The surface this binder covers, on a response regulator receiver protein from Caulobacter, consists mainly of one helix and a neighbouring loop. Nonpolar side chains fill much of it, with acidic ones at the edges.

Target sequence: MSQAPPVRAPRVLVLDQDAAVRQALCFSLGLEGYGVEPFGDAESFVNRLQAGGVDAVIIGHAPPAIAGPPMAKAARYAGDDIAILMTATHPAADLRRAARRDGVSLIEKPLMGDALPQALEAALRGVVDAQRPGLDR

The binder is a helical minibinder of 89 residues, starting from this sequence: MNEEKLEKLFKRAAKALKKFARKHGDEKLVRMIEALESSPNYSPEALVYMAEGFFSYISRKYKDSPGILELKAEFKEIYEEYLKLRRKQ

Modelled complex:
């Protein structure tokens, strides 16, 4: 019988100014099988992106502390194969339009229910389908 | 800010989760929920989110198990109450 390719946990970076949100996402996404790394500031997030090995990012848009669009751009520069999600409370129409244009999955807070996990799974599946299926044996 | 009401909502959720976990002998899950209950560092809203994460996990692990429909009904009520608290914000 042929061997199945190895399965490994997708690596997900979470950038959010709110420690409670970071802790909750690390916990809930960890239950779903993701390897989650939390960040409270843009500098440490960008430094980690540059180290590579990132499959997705979840960026909590909350200016002035964290401005989501520049962080999404940083993730895009780090790799075309990185799925990019953004969360926001009452996102303005301009943010929604920019997210659609730039291929960023936008999820409105509060983060109750399955919206974020489903969006994350869908974004990761979309990247795999578009980029390099089967390269990672 | 509805912190007191969110704390009550979390306690309701945690009680339901532990009752289900104990009924199924899932001692590891009970210990995880108890650790969450004793943590001094989480806001009430974070705790409600984490309880929802436990419920999502249990719903997948214990699909079709005894008591799962009652747990789902309880969490539907918890989510509706959370939305009411959010709207009054």
């Amino acid at each position: 019988m042929s061997q199945a390719p190895p399965v490994r946990a997708p690596r997900v970076l979470v950038l959010d100014q709110d420690a409670a949100v970071r802790q909750a996402l690390c916990f809930s996404l960890g239950l779903e099988g993701y390897g989650v790394e939390p960040f409270g500031d843009a500098e440490s997030f960008v430094n980690r992106l540059q180290a590579g090995g990132v499959d997705a990012v979840i960026i909590g848009h909350a200016p002035p502390a964290i401005a989501g669009p520049p962080m999404a751009k940083a993730a895009r520069y780090a790799g075309d194969d990185i799925a990019i999600l953004m969360t926001a409370t009452h996102p303005a129409a301009d943010l929604r339009r920019a997210a659609r244009r730039d291929g960023v999955s936008l999820i409105e807070k509060p983060l109750m229910g399955d919206a974020l996990p489903q969006a994350l799974e869908a974004a990761l599946r979309g990247v795999v389908d578009a980029q390099r299926p089967g390269l990672d044996r | 800010m509805n912190e007191e009401k969110l704390e009550k909502l979390f306690k309701r959720a945690a009680k339901a989760l532990k009752k289900f976990a104990r009924k199924h002998g899932d001692e590891k899950l009970v210990r995880m929920i108890e650790a969450l209950e004793s943590s001094p560092n989480y806001s009430p809203e974070a705790l409600v989110y984490m309880a929802e994460g436990f419920f999502s996990y249990i719903s997948r692990k214990y699909k079709d198990s005894p008591g799962i429909l009652e747990l789902k009904a309880e969490f539907k009520e918890i989510y509706e109450e959370y939305l009411k608290l959010r709207r009054k914000q």

All structures and binding effects described here are computed, and none has been measured. Each trial edits the incumbent, the best design so far, and is compared with it. The starting design has no dependable placement on the target.

With G53F, in the binder's third helix, the binder likely ranks alongside the incumbent. Neither version settles into a reliable pose, so the trial says little about whether a ring fits here. Glycine stays.

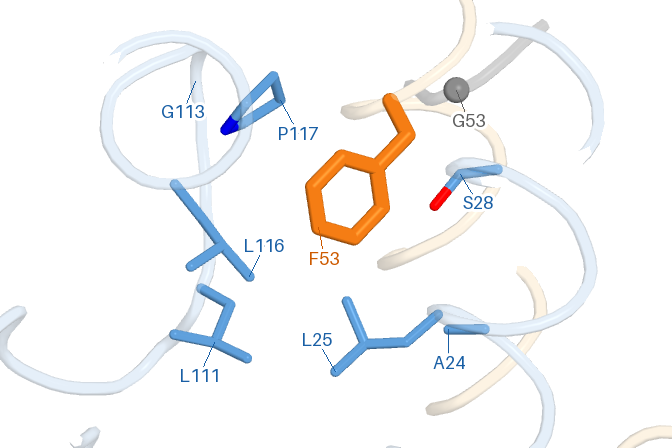
G53F near target A24, S28 and L111, with the old side chain gray, the new one orange and target residues blue. These views use one predicted model apiece and draw its polar contacts as dashes; the text follows the consensus of the predictions, so the two can differ.

With M50Y/R86Y, predicted affinity falls. Tyrosines replace a flexible methionine in the third helix and a charged arginine in the fourth. The pose remains uncertain, leaving no contacts to explain the loss, and both edits are dropped.

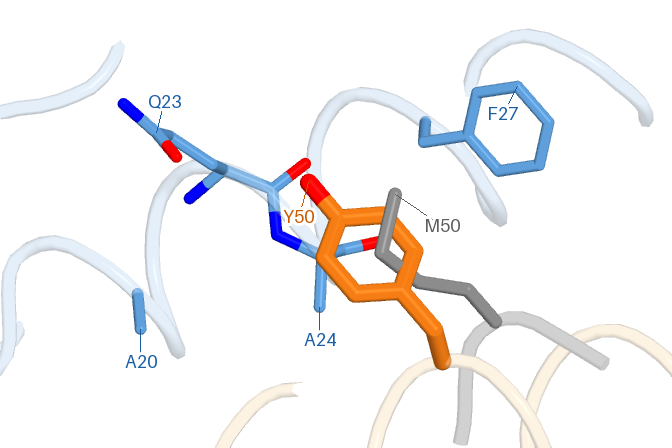
M50Y with target A20, Q23, A24 and F27.

For this binder, E52L/Y79K is predicted to help binding. A defined pose emerges, in which binder L52, in the third helix, grazes target L111 and M112, while K79, in the fourth, rests against M112. Leucine plausibly suits this greasy loop better than glutamate, and lysine's hydrocarbon stem can lie along a methionine. Both edits are carried forward, with their separate contributions unknown.

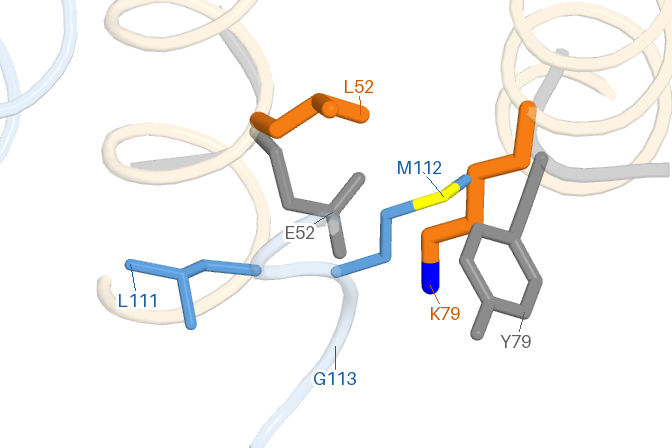
E52L/Y79K with target L111, M112 and G113.

The L36W/F54E edits severely compromise predicted affinity. In the incumbent, binder L36, in the second helix, leans on target F27, and F54, in the third, covers F27 and L31. The variant has no reliable pose. A bulky tryptophan may crowd this patch, or a charge may be costly to bury there; neither edit is kept.

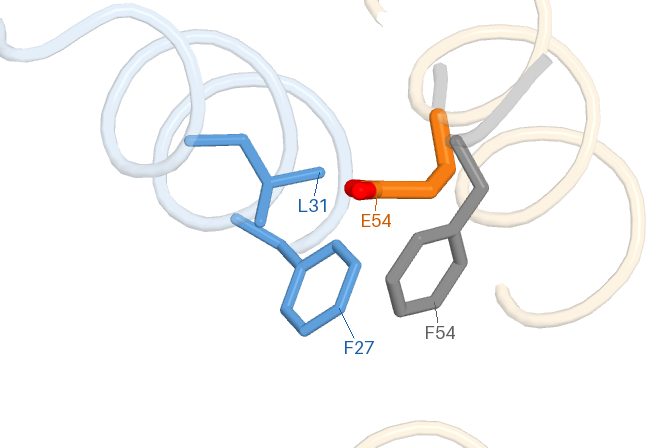
F54E, laid onto the earlier design's pose, with target F27 and L31.

If E7Y/S56N is made, the binder is expected to bind better. Binder position 7, in the first helix, has no lasting target contact either way. In the third helix, S56 hydrogen-bonds to target D114, whereas N56 bonds to the backbone of M112 and G113 and nestles against G113 and D114. Asparagine's amide seems well matched to this loop, although the tyrosine may also contribute. Both edits enter the incumbent.

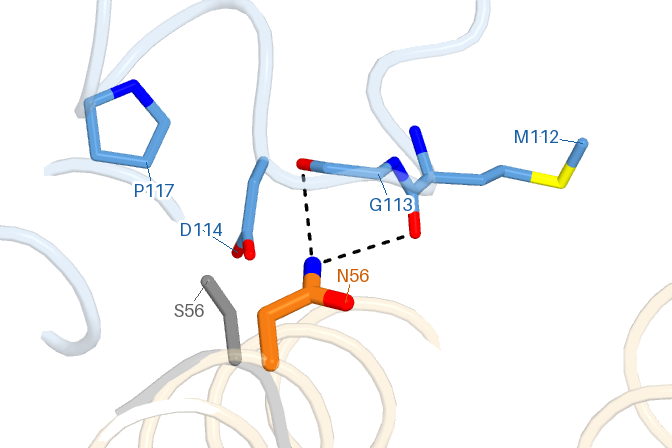
S56N with target M112, G113, D114 and P117.

With Y49R, the binder likely ranks far below the incumbent. Binder Y49, in the third helix, spans target A24 and L111, linking the helix and the loop. Arginine lies against A20, V21 and A24 but gives up L111. A charged chain is probably a poor substitute for a ring on this nonpolar surface, and tyrosine stays.

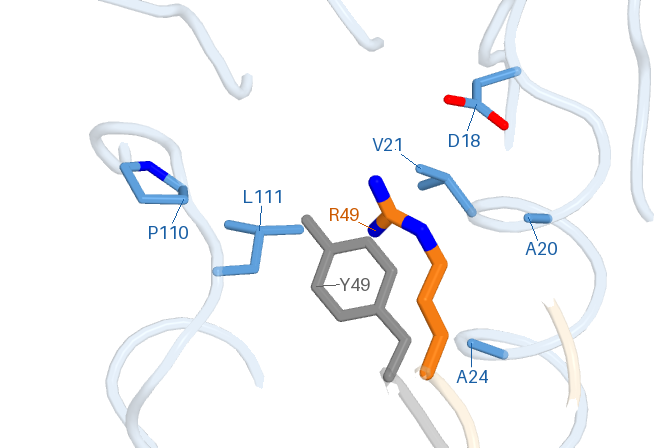
Y49R with target A20, V21, A24 and L111.

With R60P/L83Q, modelled affinity falls steeply. Binder R60, in the third helix, forms a salt bridge with target E32, and L83, in the fourth, sits against M112. After the edits, the binder cannot be placed reliably. Proline removes the charge and tends to break helices, while glutamine makes a greasy contact polar. Either could be responsible, and both are discarded.

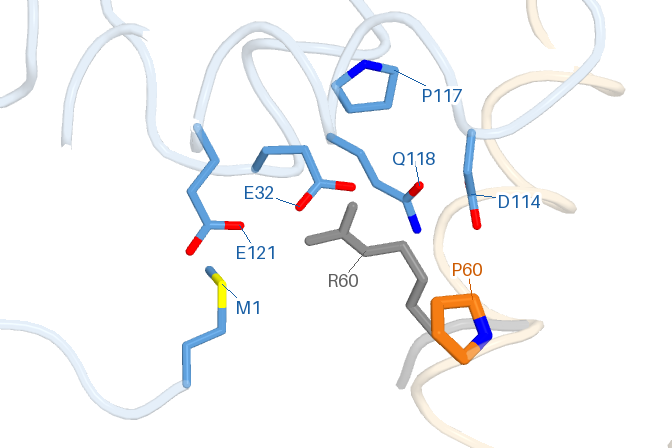
R60P, laid onto the earlier design's pose, with target residues including E32 and D114.

For this binder, M50Q is predicted to hinder binding greatly. Binder M50 lies across target Q23, A24 and F27, and with glutamine the pose becomes uncertain. The two side chains are similar in length, which suggests that methionine's nonpolar character matters here. It is retained.

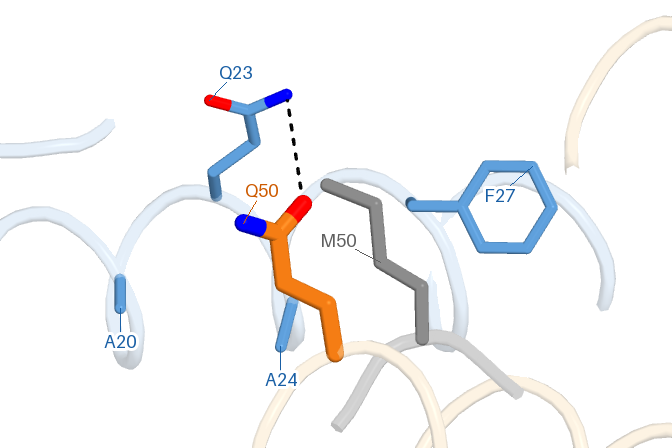
M50Q with target A20, Q23, A24 and F27.

The E45N edit compromises predicted affinity. Binder E45, early in the third helix, sits close to the like charge of target D18, while asparagine only brushes A20. Removing a repulsion would ordinarily help, so the contacts do not explain this result. Glutamate stays.

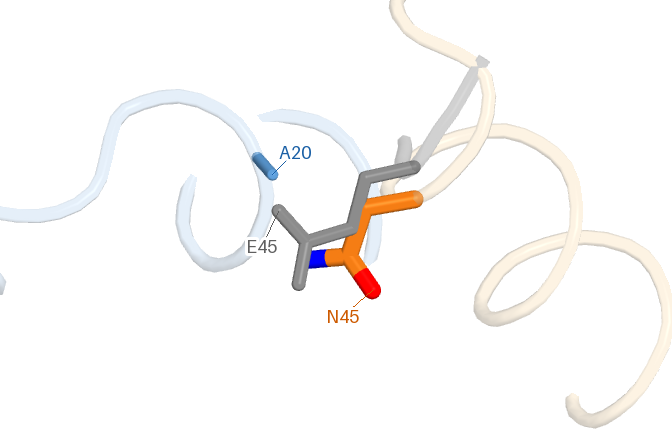
E45N with target A20.

If N56R is made, the binder is expected to bind worse. Binder N56 hydrogen-bonds to the backbone of target M112 and G113; arginine bonds to the backbone of L111 instead and lies along D114 and P117. Even with an acid nearby, the long cation seems to fit this loop less well than the compact amide, which remains.

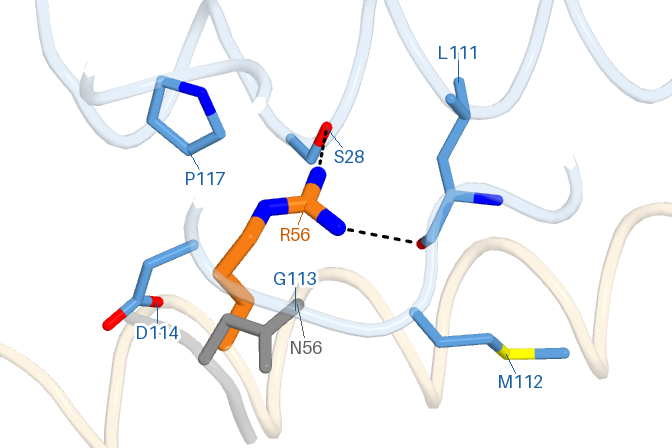
N56R with target L111, M112, G113, D114 and P117.

With K79F, the binder likely ranks far below the incumbent. Binder K79 rests on target M112, but phenylalanine leaves no dependable pose. The starting design, also unplaced, has a tyrosine here, so a flexible or charged side chain may suit this position better than a ring. Lysine is kept.

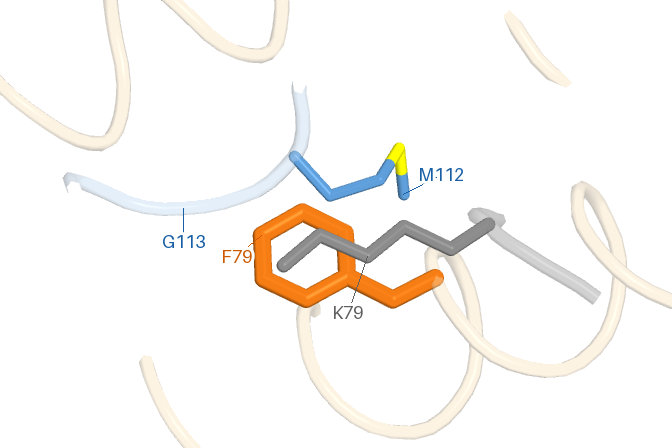
K79F with target M112 and G113.

With E45L/M50W, computed affinity drops sharply. The edits replace the binder's acid near target D18 and its methionine on Q23, A24 and F27, and the pose is no longer trustworthy. Tryptophan may be too large, but both positions have already proved sensitive to single edits, so the cause is unresolved. Neither edit is adopted.

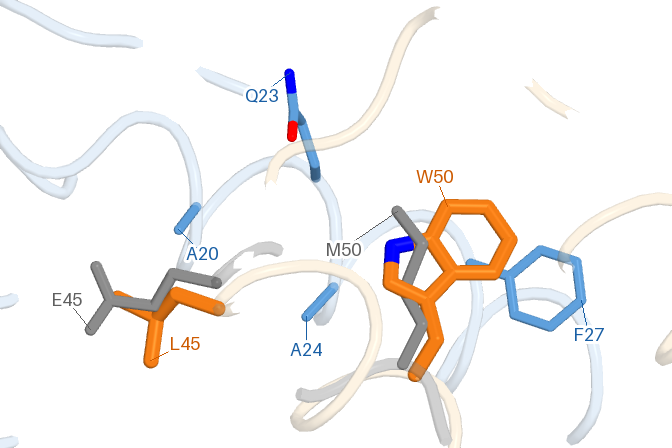
E45L/M50W with target A20, Q23, A24 and F27.

For this binder, G53D is predicted to hinder binding severely. Binder G53 lightly touches target S28 and L31, and aspartate leaves the binder without a clear placement. There may be little room or water for a carboxylate so near the target helix. G53F, tried before a pose was established, cannot tell us whether size alone matters. Glycine stays.

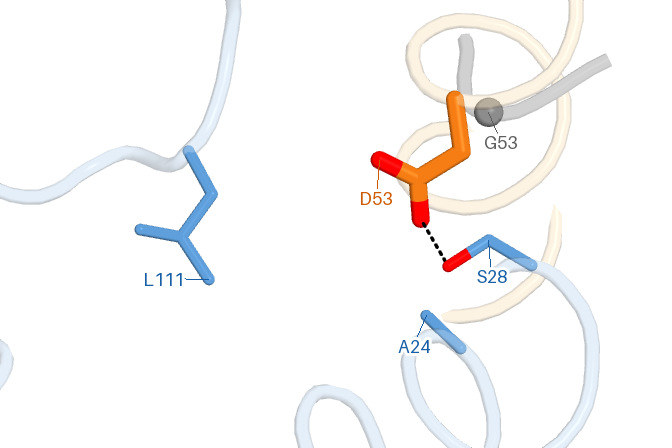
G53D with target A24, S28 and L111.

The L29H edit greatly boosts predicted affinity. Binder position 29, in the second helix, makes no persistent target contact as leucine or as histidine, so contacts do not explain the gain. An indirect effect on how the binder's helices sit is possible. H29 joins the incumbent.

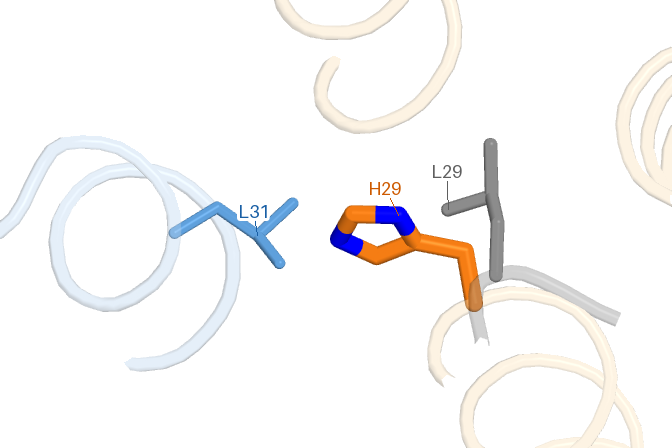
L29H with target L31.

If N41Y/Y57M is made, the binder is expected to bind much worse. Binder position 41, in a loop, skims target Q23 before and after, and position 57, in the third helix, still meets L31. Elsewhere, however, binder M32 loses its contact with target F27. This may reflect a shift over the nonpolar patch, though it cannot be traced to either edit. Both are dropped.

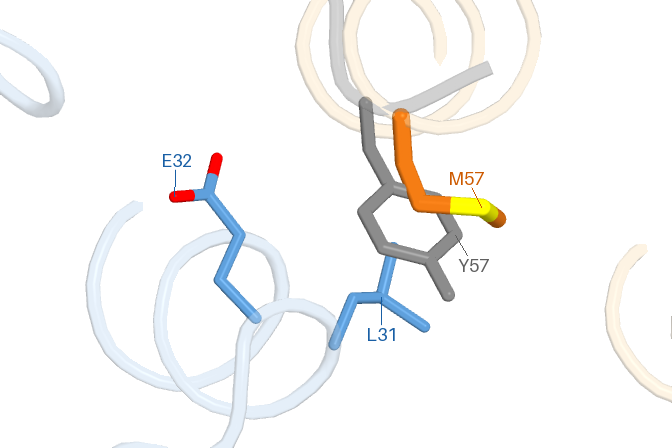
Y57M with target L31 and E32.

With F54L, the binder likely ranks above the incumbent. Binder F54 touches target F27 and L31, whereas leucine keeps only L31. The lost contact does not itself explain a gain, but a smaller side chain that is still nonpolar may let its neighbours settle more comfortably. The edit is kept.

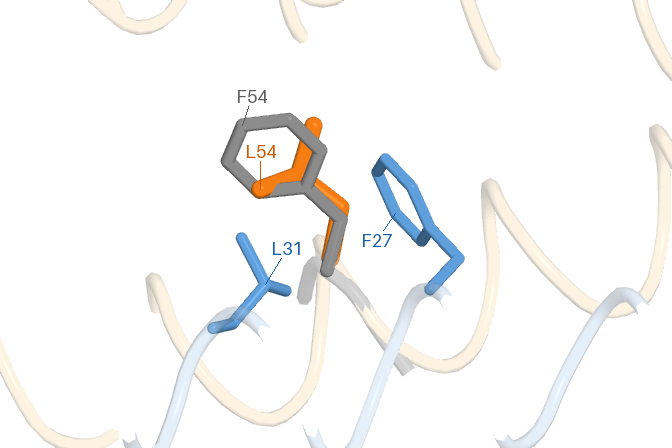
F54L with target F27 and L31.

The best design overall carries E7Y/L29H/E52L/F54L/S56N/Y79K. It has a confidently modelled interface and is predicted to bind far better than the start.

Final sequence: MNEEKLYKLFKRAAKALKKFARKHGDEKHVRMIEALESSPNYSPEALVYMALGLFNYISRKYKDSPGILELKAEFKEIKEEYLKLRRKQ

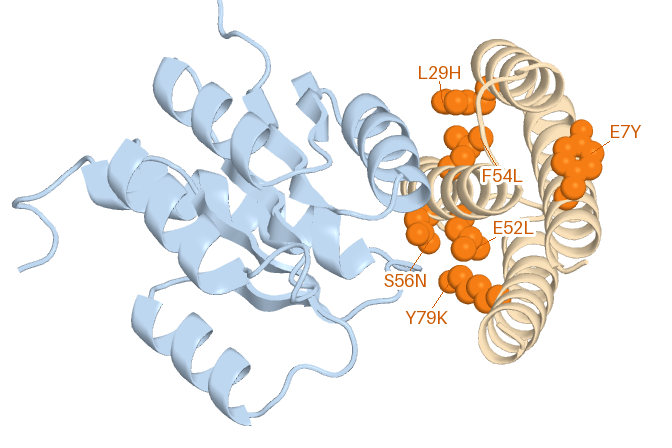
The final complex, with the target pale blue, the binder pale orange and side chains that differ from the start as orange spheres.

The predictions favor a binder that covers the target helix with nonpolar side chains. Binder M32, L36 and M50 meet target F27, and binder M32, L54 and Y57 meet L31. Single edits support methionine at 50, leucine over phenylalanine at 54, the Y49 ring on target A24, and glycine over aspartate at 53.

On the target loop, the favored design surrounds M112 with binder L52, K79, Y82 and L83, rests R86 on P110, and offers the short amide of N56 to the backbone. At the edge, binder R60 pairs with target E32 and D114, though it is never tested alone. The predictions also prefer histidine at binder position 29 and glutamate at 45, for reasons the contacts do not reveal.

They argue against charged or polar replacements at binder positions 49, 50 and 53, against arginine at 56, and against phenylalanine at 79.